Target, a SUI1 domain-containing protein from Hymenolepididae: MKRDQNFRFYDPYADEEIEQPEDGLVHIRVHKQAIHKFVTTVSGVPEKYHLRTILKCCMREFGCKGGIKQNNEFNEVMLLQGDRRTGVYEFLTENNLVSPECIRVHGN

Starting nanobody binder, numbered sequentially along its chain: QVQLQESGGGLVQAGGSLRLSCAASGSSGSINMAGWYRQAPGKQREFVAISIRDVADYAGSVKGRFTISRDNAKNTVYLQMNSLEPEDTAVYYCNVQIGSRDYWGQGTQVTVSA

Backbone model:
Amino acid sequence: MKRDQNFRFYDPYADEEIEQPEDGLVHIRVHKQAIHKFVTTVSGVPEKYHLRTILKCCMREFGCKGGIKQNNEFNEVMLLQGDRRTGVYEFLTENNLVSPECIRVHGN
Amino acid sequence: QVQLQESGGGLVQAGGSLRLSCAASGSSGSINMAGWYRQAPGKQREFVAISIRDVADYAGSVKGRFTISRDNAKNTVYLQMNSLEPEDTAVYYCNVQIGSRDYWGQGTQVTVSA
């Protein structure tokens, strides 16, 4: 049984810049930290959506921890504990925040 | 066909309150995202408040004084502004997303006198 007190958010990209293609797309990726431990990253969200508000919605909806990493001066990346690829995709499209054709969900 | 009607601006003394309204009319769907922005003379437009679903967030300068809210039955967004300061003087713009489209109000002037 996992202990909530020992759960801490880990930033798998703390020492590296996350790739941000200039393709106008939102990229949803997952990173495996350990067996049964994943982190989802979401990059390319347009600045007008105030990524912190989207993060709060997602953390509440999925019951998970998360954070925002400053990738560089102009790019922020949302991070969510767990494999939230499907959940983020559905949140963004069902709330009409990002069109499905503007989202790339990566495997691996 | 969506039209935004902003109201509630005006002149108020420091320490006072105003409630801005932004009503969406026409053949509109539900509001997915709502926000308020403001622009003072000689400054860039700045973020004030945003609401997505039932979560709200605020610029640090207005947190604790301003509250964004909605009446979904009326497709109307509100900004309750309390403890107003002269630095809050600006044109306030409503921004809403309905469907996949963004809409902006034409702005309403708020002037806070010392």

All structures and outcomes described here are computed predictions, and none has been verified by measurement.

## Trial 1

The starting design is the first template, the design to beat. Its Met33 rests against target Tyr49, and its Asp57 forms salt bridges with target Arg52 and Lys56. After p.Met33Val + p.Asp57Ser, is the binder predicted to attach better?

Result: No, about as before, so the template stays. Val33 still meets Tyr49, and Ser57 hydrogen-bonds to target Thr53 and Lys56, perhaps offsetting the lost salt bridges. Binder Asn32 loses touch with target Asn95.

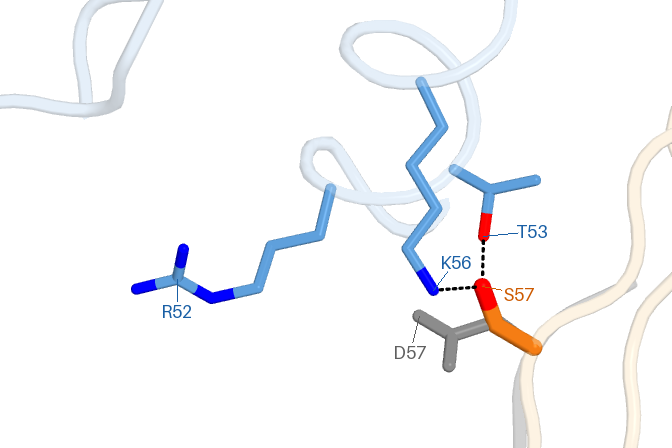
Binder p.Asp57Ser with target Arg52, Thr53 and Lys56, showing the old side chain in gray, the new in orange and target residues in blue. Each close-up shows one of several predicted models, with close polar atoms joined by dashes; the discussion ignores those that don't recur across predictions.

## Trial 2

In CDR2, binder Arg53 pairs with target Glu61 and touches Asn95, while binder Val55 lies against target Lys56 and Cys57. Can the p.Arg53Ala + p.Val55Ile variant be expected to out-bind the template?

Result: No, it falls far short and is discarded. No reliable bound arrangement emerges. Lost charge pairing or added bulk could be responsible, but this trial cannot separate them.

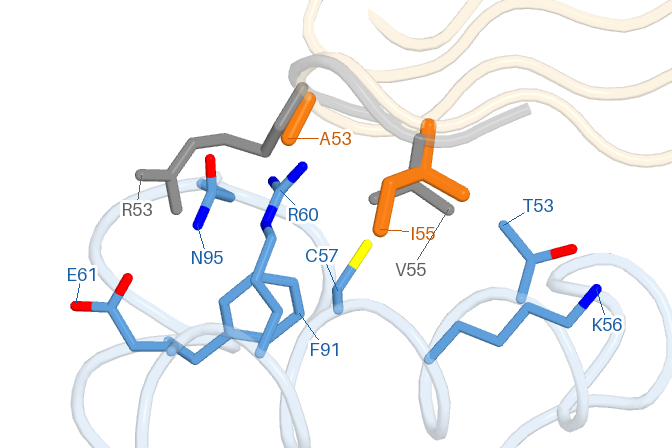
Binder p.Arg53Ala + p.Val55Ile with target Lys56, Cys57, Arg60, Glu61 and Asn95.

## Trial 3

Binder Asn32 in CDR1 touches target Asn95, and binder Gln97 in CDR3 hydrogen-bonds to the backbone of target Asn96. Is the p.Asn32Gly + p.Gln97Glu variant expected to keep, gain or lose binding?

Result: Likely to lose a great deal, so the template stands. The binder cannot be placed with confidence. Glycine may loosen CDR1, and glutamate cannot donate a hydrogen bond as glutamine does; either could matter.

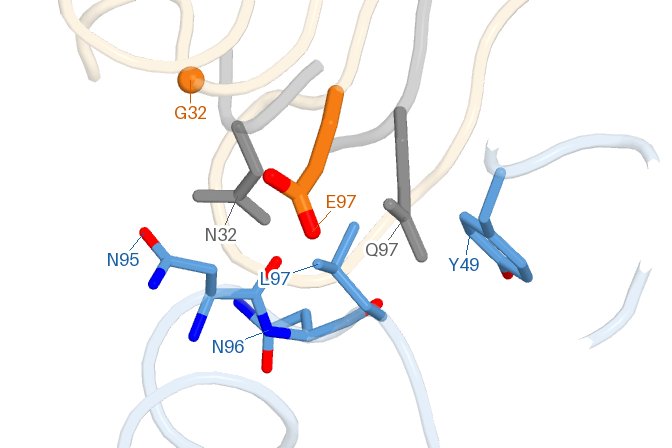
Binder p.Asn32Gly + p.Gln97Glu with target Tyr49, Asn95, Asn96 and Leu97.

## Trial 4

Binder Ile52 in CDR2 sits against target Thr53 and Cys57. Does p.Ile52Thr favour predicted binding or disfavour it?

Result: Disfavours it strongly, and the change is dropped. The variant has no dependable docking position. Threonine is smaller and more polar, so it probably fills this largely nonpolar patch poorly.

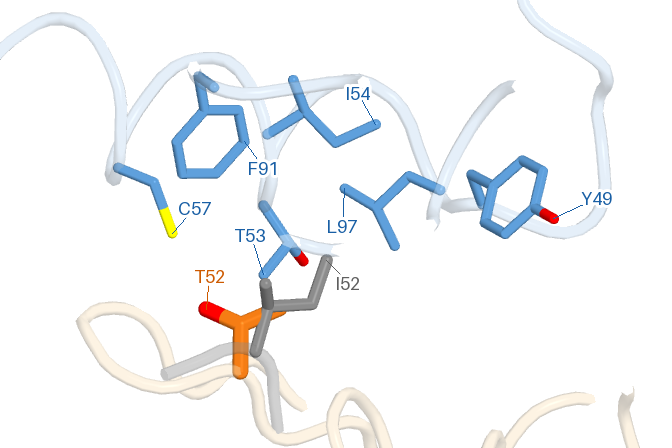
Binder p.Ile52Thr laid onto the template's pose, with target Thr53, Ile54, Cys57, Phe91 and Leu97.

## Trial 5

In CDR2, binder Ile50 contacts target His50 and Thr53, and binder Asp57 pairs with target Arg52 and Lys56. Would p.Ile50Asn + p.Asp57Glu make the binder better?

Result: Probably, yes. Predicted binding improves, and this becomes the template. Asn50 retains both contacts and adds a hydrogen bond to Thr53. Glu57 lies along Arg52, Thr53 and Lys56, keeping the salt bridge to Lys56.

Nearby, binder Ile52 reaches target Ile54, and the backbone of binder Ala56 hydrogen-bonds to target Lys56. CDR2 seems to fit more closely, though neither change can take sole credit.

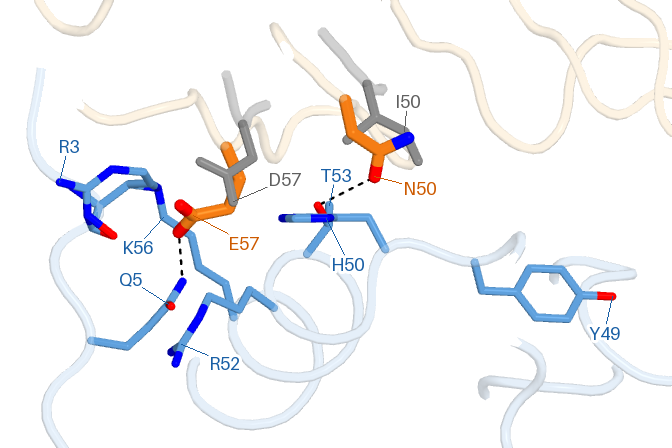
Binder p.Ile50Asn + p.Asp57Glu with target His50, Arg52, Thr53 and Lys56.

## Trial 6

Binder Asp102 in CDR3 has no lasting target contact in this template. For binding, is p.Asp102Ser one to keep or toss?

Result: Either. Predicted binding is about the same, and the template keeps Asp102. Ser102 touches target Lys48, and the backbone of binder Ser100 hydrogen-bonds to that lysine, but these contacts apparently add little.

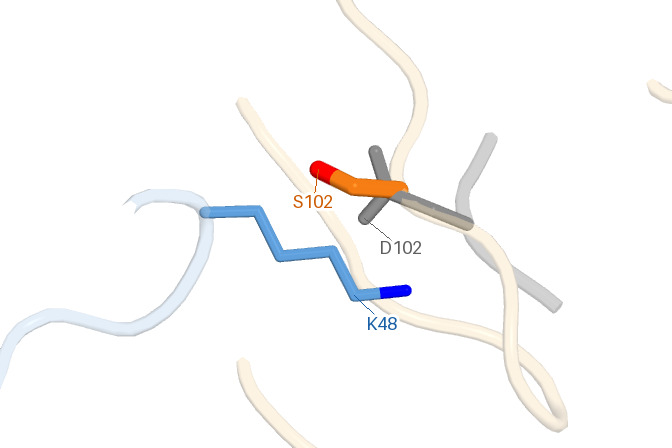
Binder p.Asp102Ser with target Lys48.

## Trial 7

Binder Ile52 nestles among target Thr53, Ile54 and Cys57, whereas binder Tyr58 makes no consistent contact. After p.Ile52Ser + p.Tyr58Trp, is the binder predicted to attach better?

Result: No, far less well, with no trustworthy placement, and both changes are dropped. As in trial 4, a small polar residue replaces Ile52, making lost hydrophobic packing the likely cause. The tryptophan may also contribute.

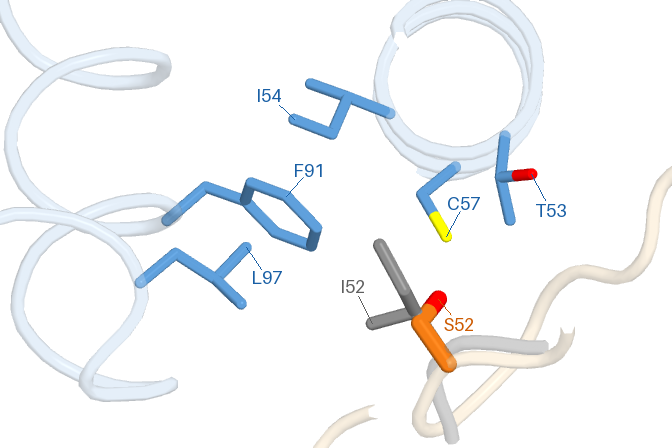
Binder p.Ile52Ser laid onto the template's pose, with target Thr53, Ile54, Cys57, Phe91 and Leu97.

## Trial 8

Binder Ala56 in CDR2 hydrogen-bonds through its backbone to target Lys56. Can the p.Ala56Thr variant out-bind the template?

Result: No, the prediction is a tie, and Ala56 stays. Thr56 makes the same backbone bond, which may explain why the side chain matters little. A new hydrogen bond from binder Tyr37 to the backbone of target Lys48 brings no evident benefit.

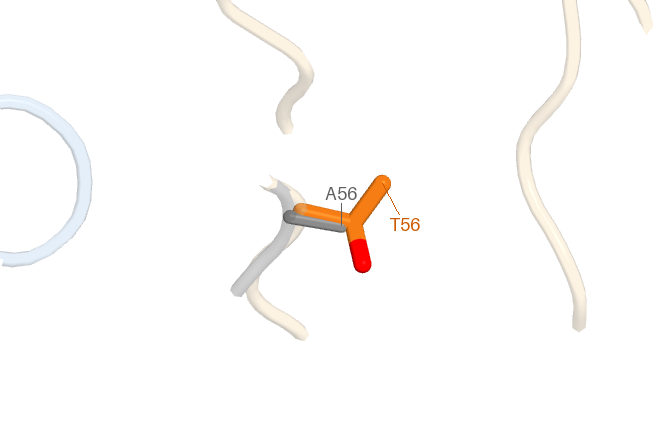
Binder p.Ala56Thr, with no target residue near enough to draw.

## Trial 9

Binder Gly99 in CDR3 only grazes target Asn96. Is the p.Gly99His variant expected to keep, gain or lose binding?

Result: Likely to keep it, and the template is unchanged. His99 also just brushes Asn96, so its ring probably has little to engage. Binder Ser100 gains a hydrogen bond to the Asn96 backbone, while binder Asn50 loses its packing against target Thr53.

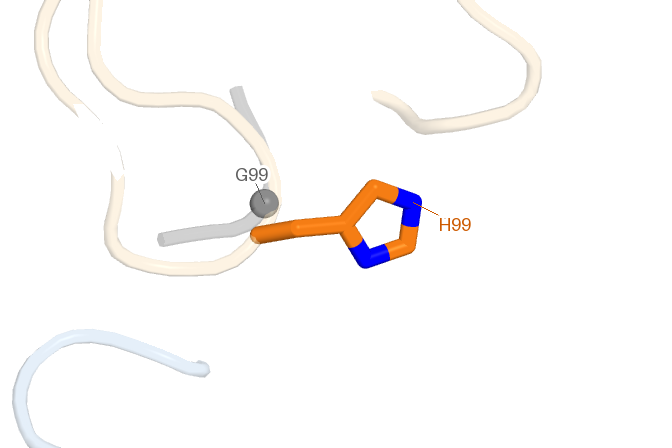
Binder p.Gly99His, with no target residue within drawing distance.

## Trial 10

Binder Gln97 now hydrogen-bonds to target Tyr49 and leans on both Tyr49 and target Leu97. Does p.Gln97Leu favour predicted binding or disfavour it?

Result: Favours it, and the variant becomes the template. The new leucine gives up the hydrogen bond but keeps both neighbours, and binder Ser100 gains a hydrogen bond to the backbone of target Asn96. A site lined by an aromatic ring and a leucine probably suits a hydrocarbon better than a polar amide.

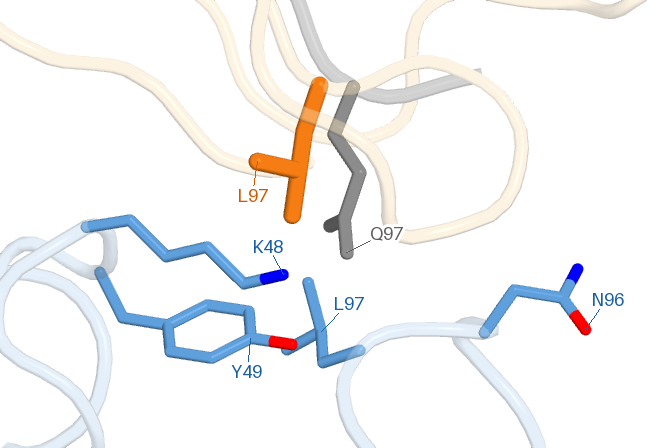
Binder p.Gln97Leu with target Lys48, Tyr49, Asn96 and Leu97.

## Trial 11

Binder Gly99 has no regular partner here. Binder Ser100 hydrogen-bonds to the backbone of target Asn96 and, through its own backbone, to target Lys48. Would p.Gly99Lys + p.Ser100Glu make the binder better?

Result: Probably, yes. Modelled binding improves, and both changes enter the template. Glu100 keeps the Lys48 bond, loses the Asn96 bond and settles against target Val98 and Ser99, hydrogen-bonding to the serine's side chain and backbone. Binder Ile52 also gains contact with target Leu97.

Lys99 finds no stable partner, so glutamate's longer reach is the likelier explanation, although neither change is tested alone.

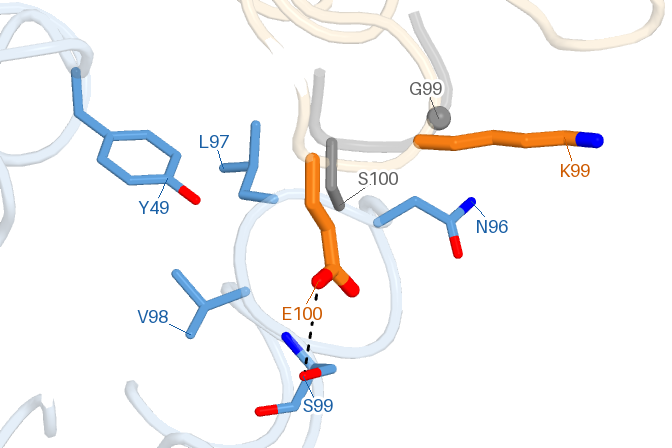
Binder p.Gly99Lys + p.Ser100Glu with target Asn96, Leu97, Val98 and Ser99.

## Trial 12

Binder Arg53 pairs with target Glu61 but lies near the like charge of target Arg60, which forms a salt bridge with binder Asp54. Is p.Arg53Ala + p.Asp54Glu one to keep or toss?

Result: Either. Computed binding hardly moves, and the template stays. Both salt bridges disappear, leaving Ala53 skimming target Asn95 and Glu54 skimming Arg60. Binder Val55 gains contact with Arg60, and binder Leu97 parts from target Lys48. Relief of the repulsion between arginines may balance the losses.

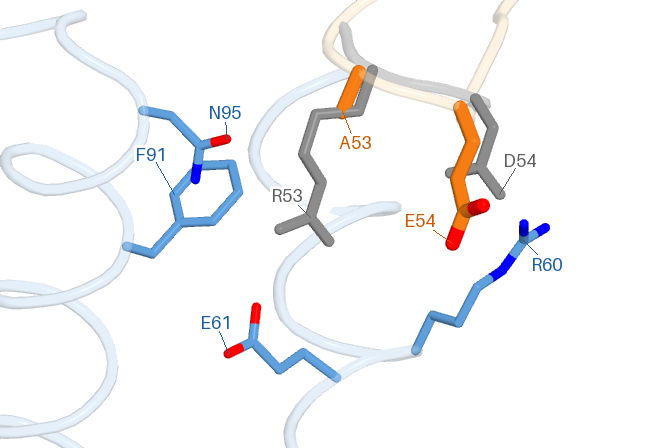
Binder p.Arg53Ala + p.Asp54Glu with target Arg60, Glu61, Phe91 and Asn95.

## Trial 13

Binder Asn50 rests on target His50 and hydrogen-bonds to target Thr53. After p.Asn50Gln, is the binder predicted to attach better?

Result: No, far less well, so Asn50 stays. Gln50 keeps both interactions and even adds a hydrogen bond to the His50 backbone. Elsewhere, binder Asn32 and Glu100 gain contacts, but binder Ile52 loses target Ile54 and binder Leu97 loses target Lys48. The longer side chain may shift the fit, though the contacts do not explain so large a drop.

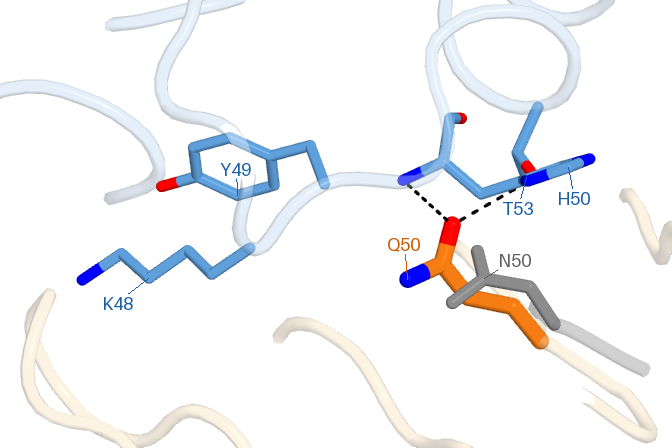
Binder p.Asn50Gln with target Lys48, Tyr49, His50 and Thr53.

## Trial 14

In the current template, binder Asp102 lies against target Lys48. Can the p.Asp102Ser variant out-bind it?

Result: No, they tie in the prediction, and Asp102 is retained. Ser102 also touches Lys48, while binder Leu97 loses contact with that lysine. As in trial 6, the negative charge seems dispensable.

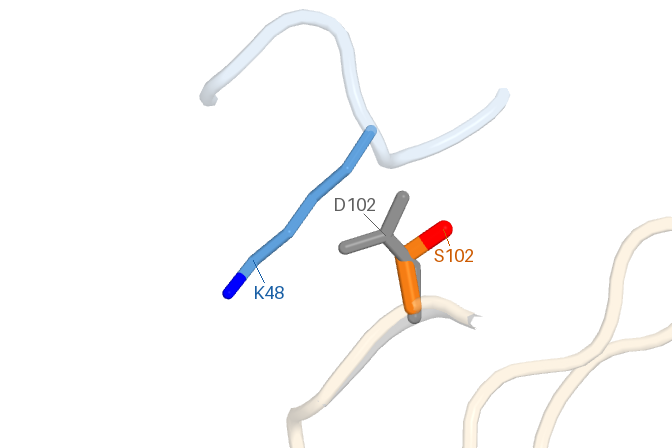
Binder p.Asp102Ser beside target Lys48.

## Trial 15

Binder Arg53 still pairs with target Glu61, close to the positive target Arg60. With p.Arg53Ala alone, is the binder expected to keep, gain or lose binding?

Result: Likely to keep it, and the template stands. Ala53 makes only glancing contact with target Asn95, so lost attraction and lost repulsion may cancel. This points to p.Val55Ile as the problem in trial 2, although the template was different then.

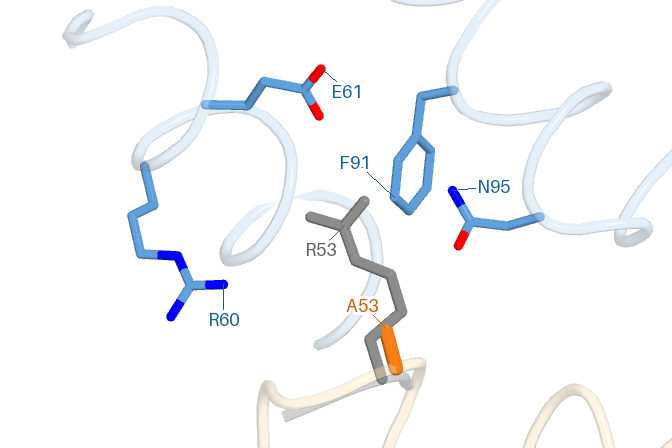
Binder p.Arg53Ala with target Arg60, Glu61, Phe91 and Asn95.

## Trial 16

Binder Met33 contacts target Tyr49. Binder Glu57 runs along target Arg52, Thr53 and Lys56, forming a salt bridge with the lysine. Does p.Met33Ile + p.Glu57Gln favour predicted binding or disfavour it?

Result: Disfavours it heavily, leaving no convincing bound structure, and neither change is kept. Branching at position 33 or lost charge at 57 might be responsible. Yet trial 1 tolerates a branched valine and a neutral serine at these positions, so the cause remains unclear.

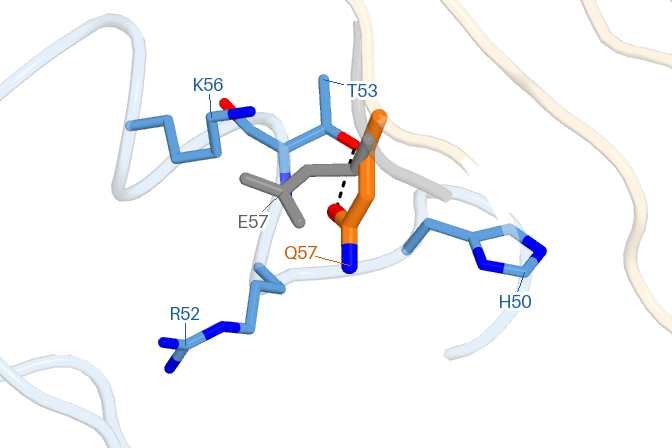
Binder p.Glu57Gln with target His50, Arg52, Thr53 and Lys56.

## What this target wants

The best design is the template from trial 11, carrying p.Ile50Asn + p.Asp57Glu + p.Gln97Leu + p.Gly99Lys + p.Ser100Glu. It is predicted to bind far better than the start, with a confidently modelled interface.

Final sequence: QVQLQESGGGLVQAGGSLRLSCAASGSSGSINMAGWYRQAPGKQREFVANSIRDVAEYAGSVKGRFTISRDNAKNTVYLQMNSLEPEDTAVYYCNVLIKERDYWGQGTQVTVSA

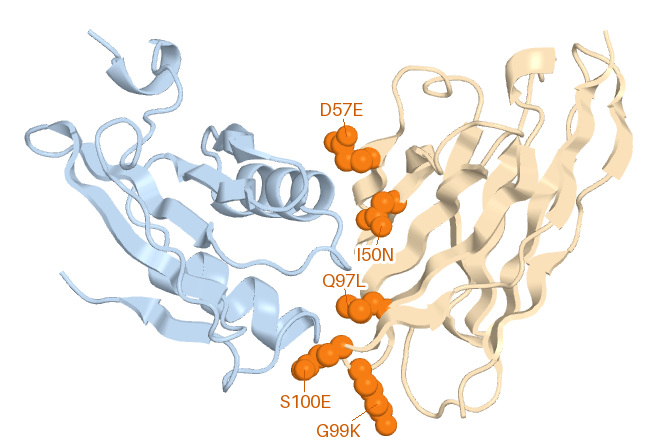
The whole final complex, with the target pale blue, the binder pale orange and side chains that differ from the start as orange spheres.

The predictions favour hydrophobic side chains at two binder positions: Ile52 against target Thr53, Ile54, Cys57 and Leu97, and the binder's own Leu97 against target Lys48, Tyr49 and Leu97. Binder Met33, Phe47 and Val55 supply further packing.

Around these, they favour polar side chains of suitable length: binder Asn50 bonding to target Thr53, binder Glu57 pairing with target Lys56, and binder Glu100 reaching target Ser99. Each arrives in a paired change, so its individual share is uncertain. Binder positions 53, 54, 56, 99 and 102 appear more forgiving.

The predictions argue against small polar residues at binder position 52 and glutamine at 50. Isoleucine at 55 is suspect, as are the pairs p.Asn32Gly + p.Gln97Glu and p.Met33Ile + p.Glu57Gln. Overall, they favour preserving a close fit over simply adding hydrogen bonds or keeping every salt bridge.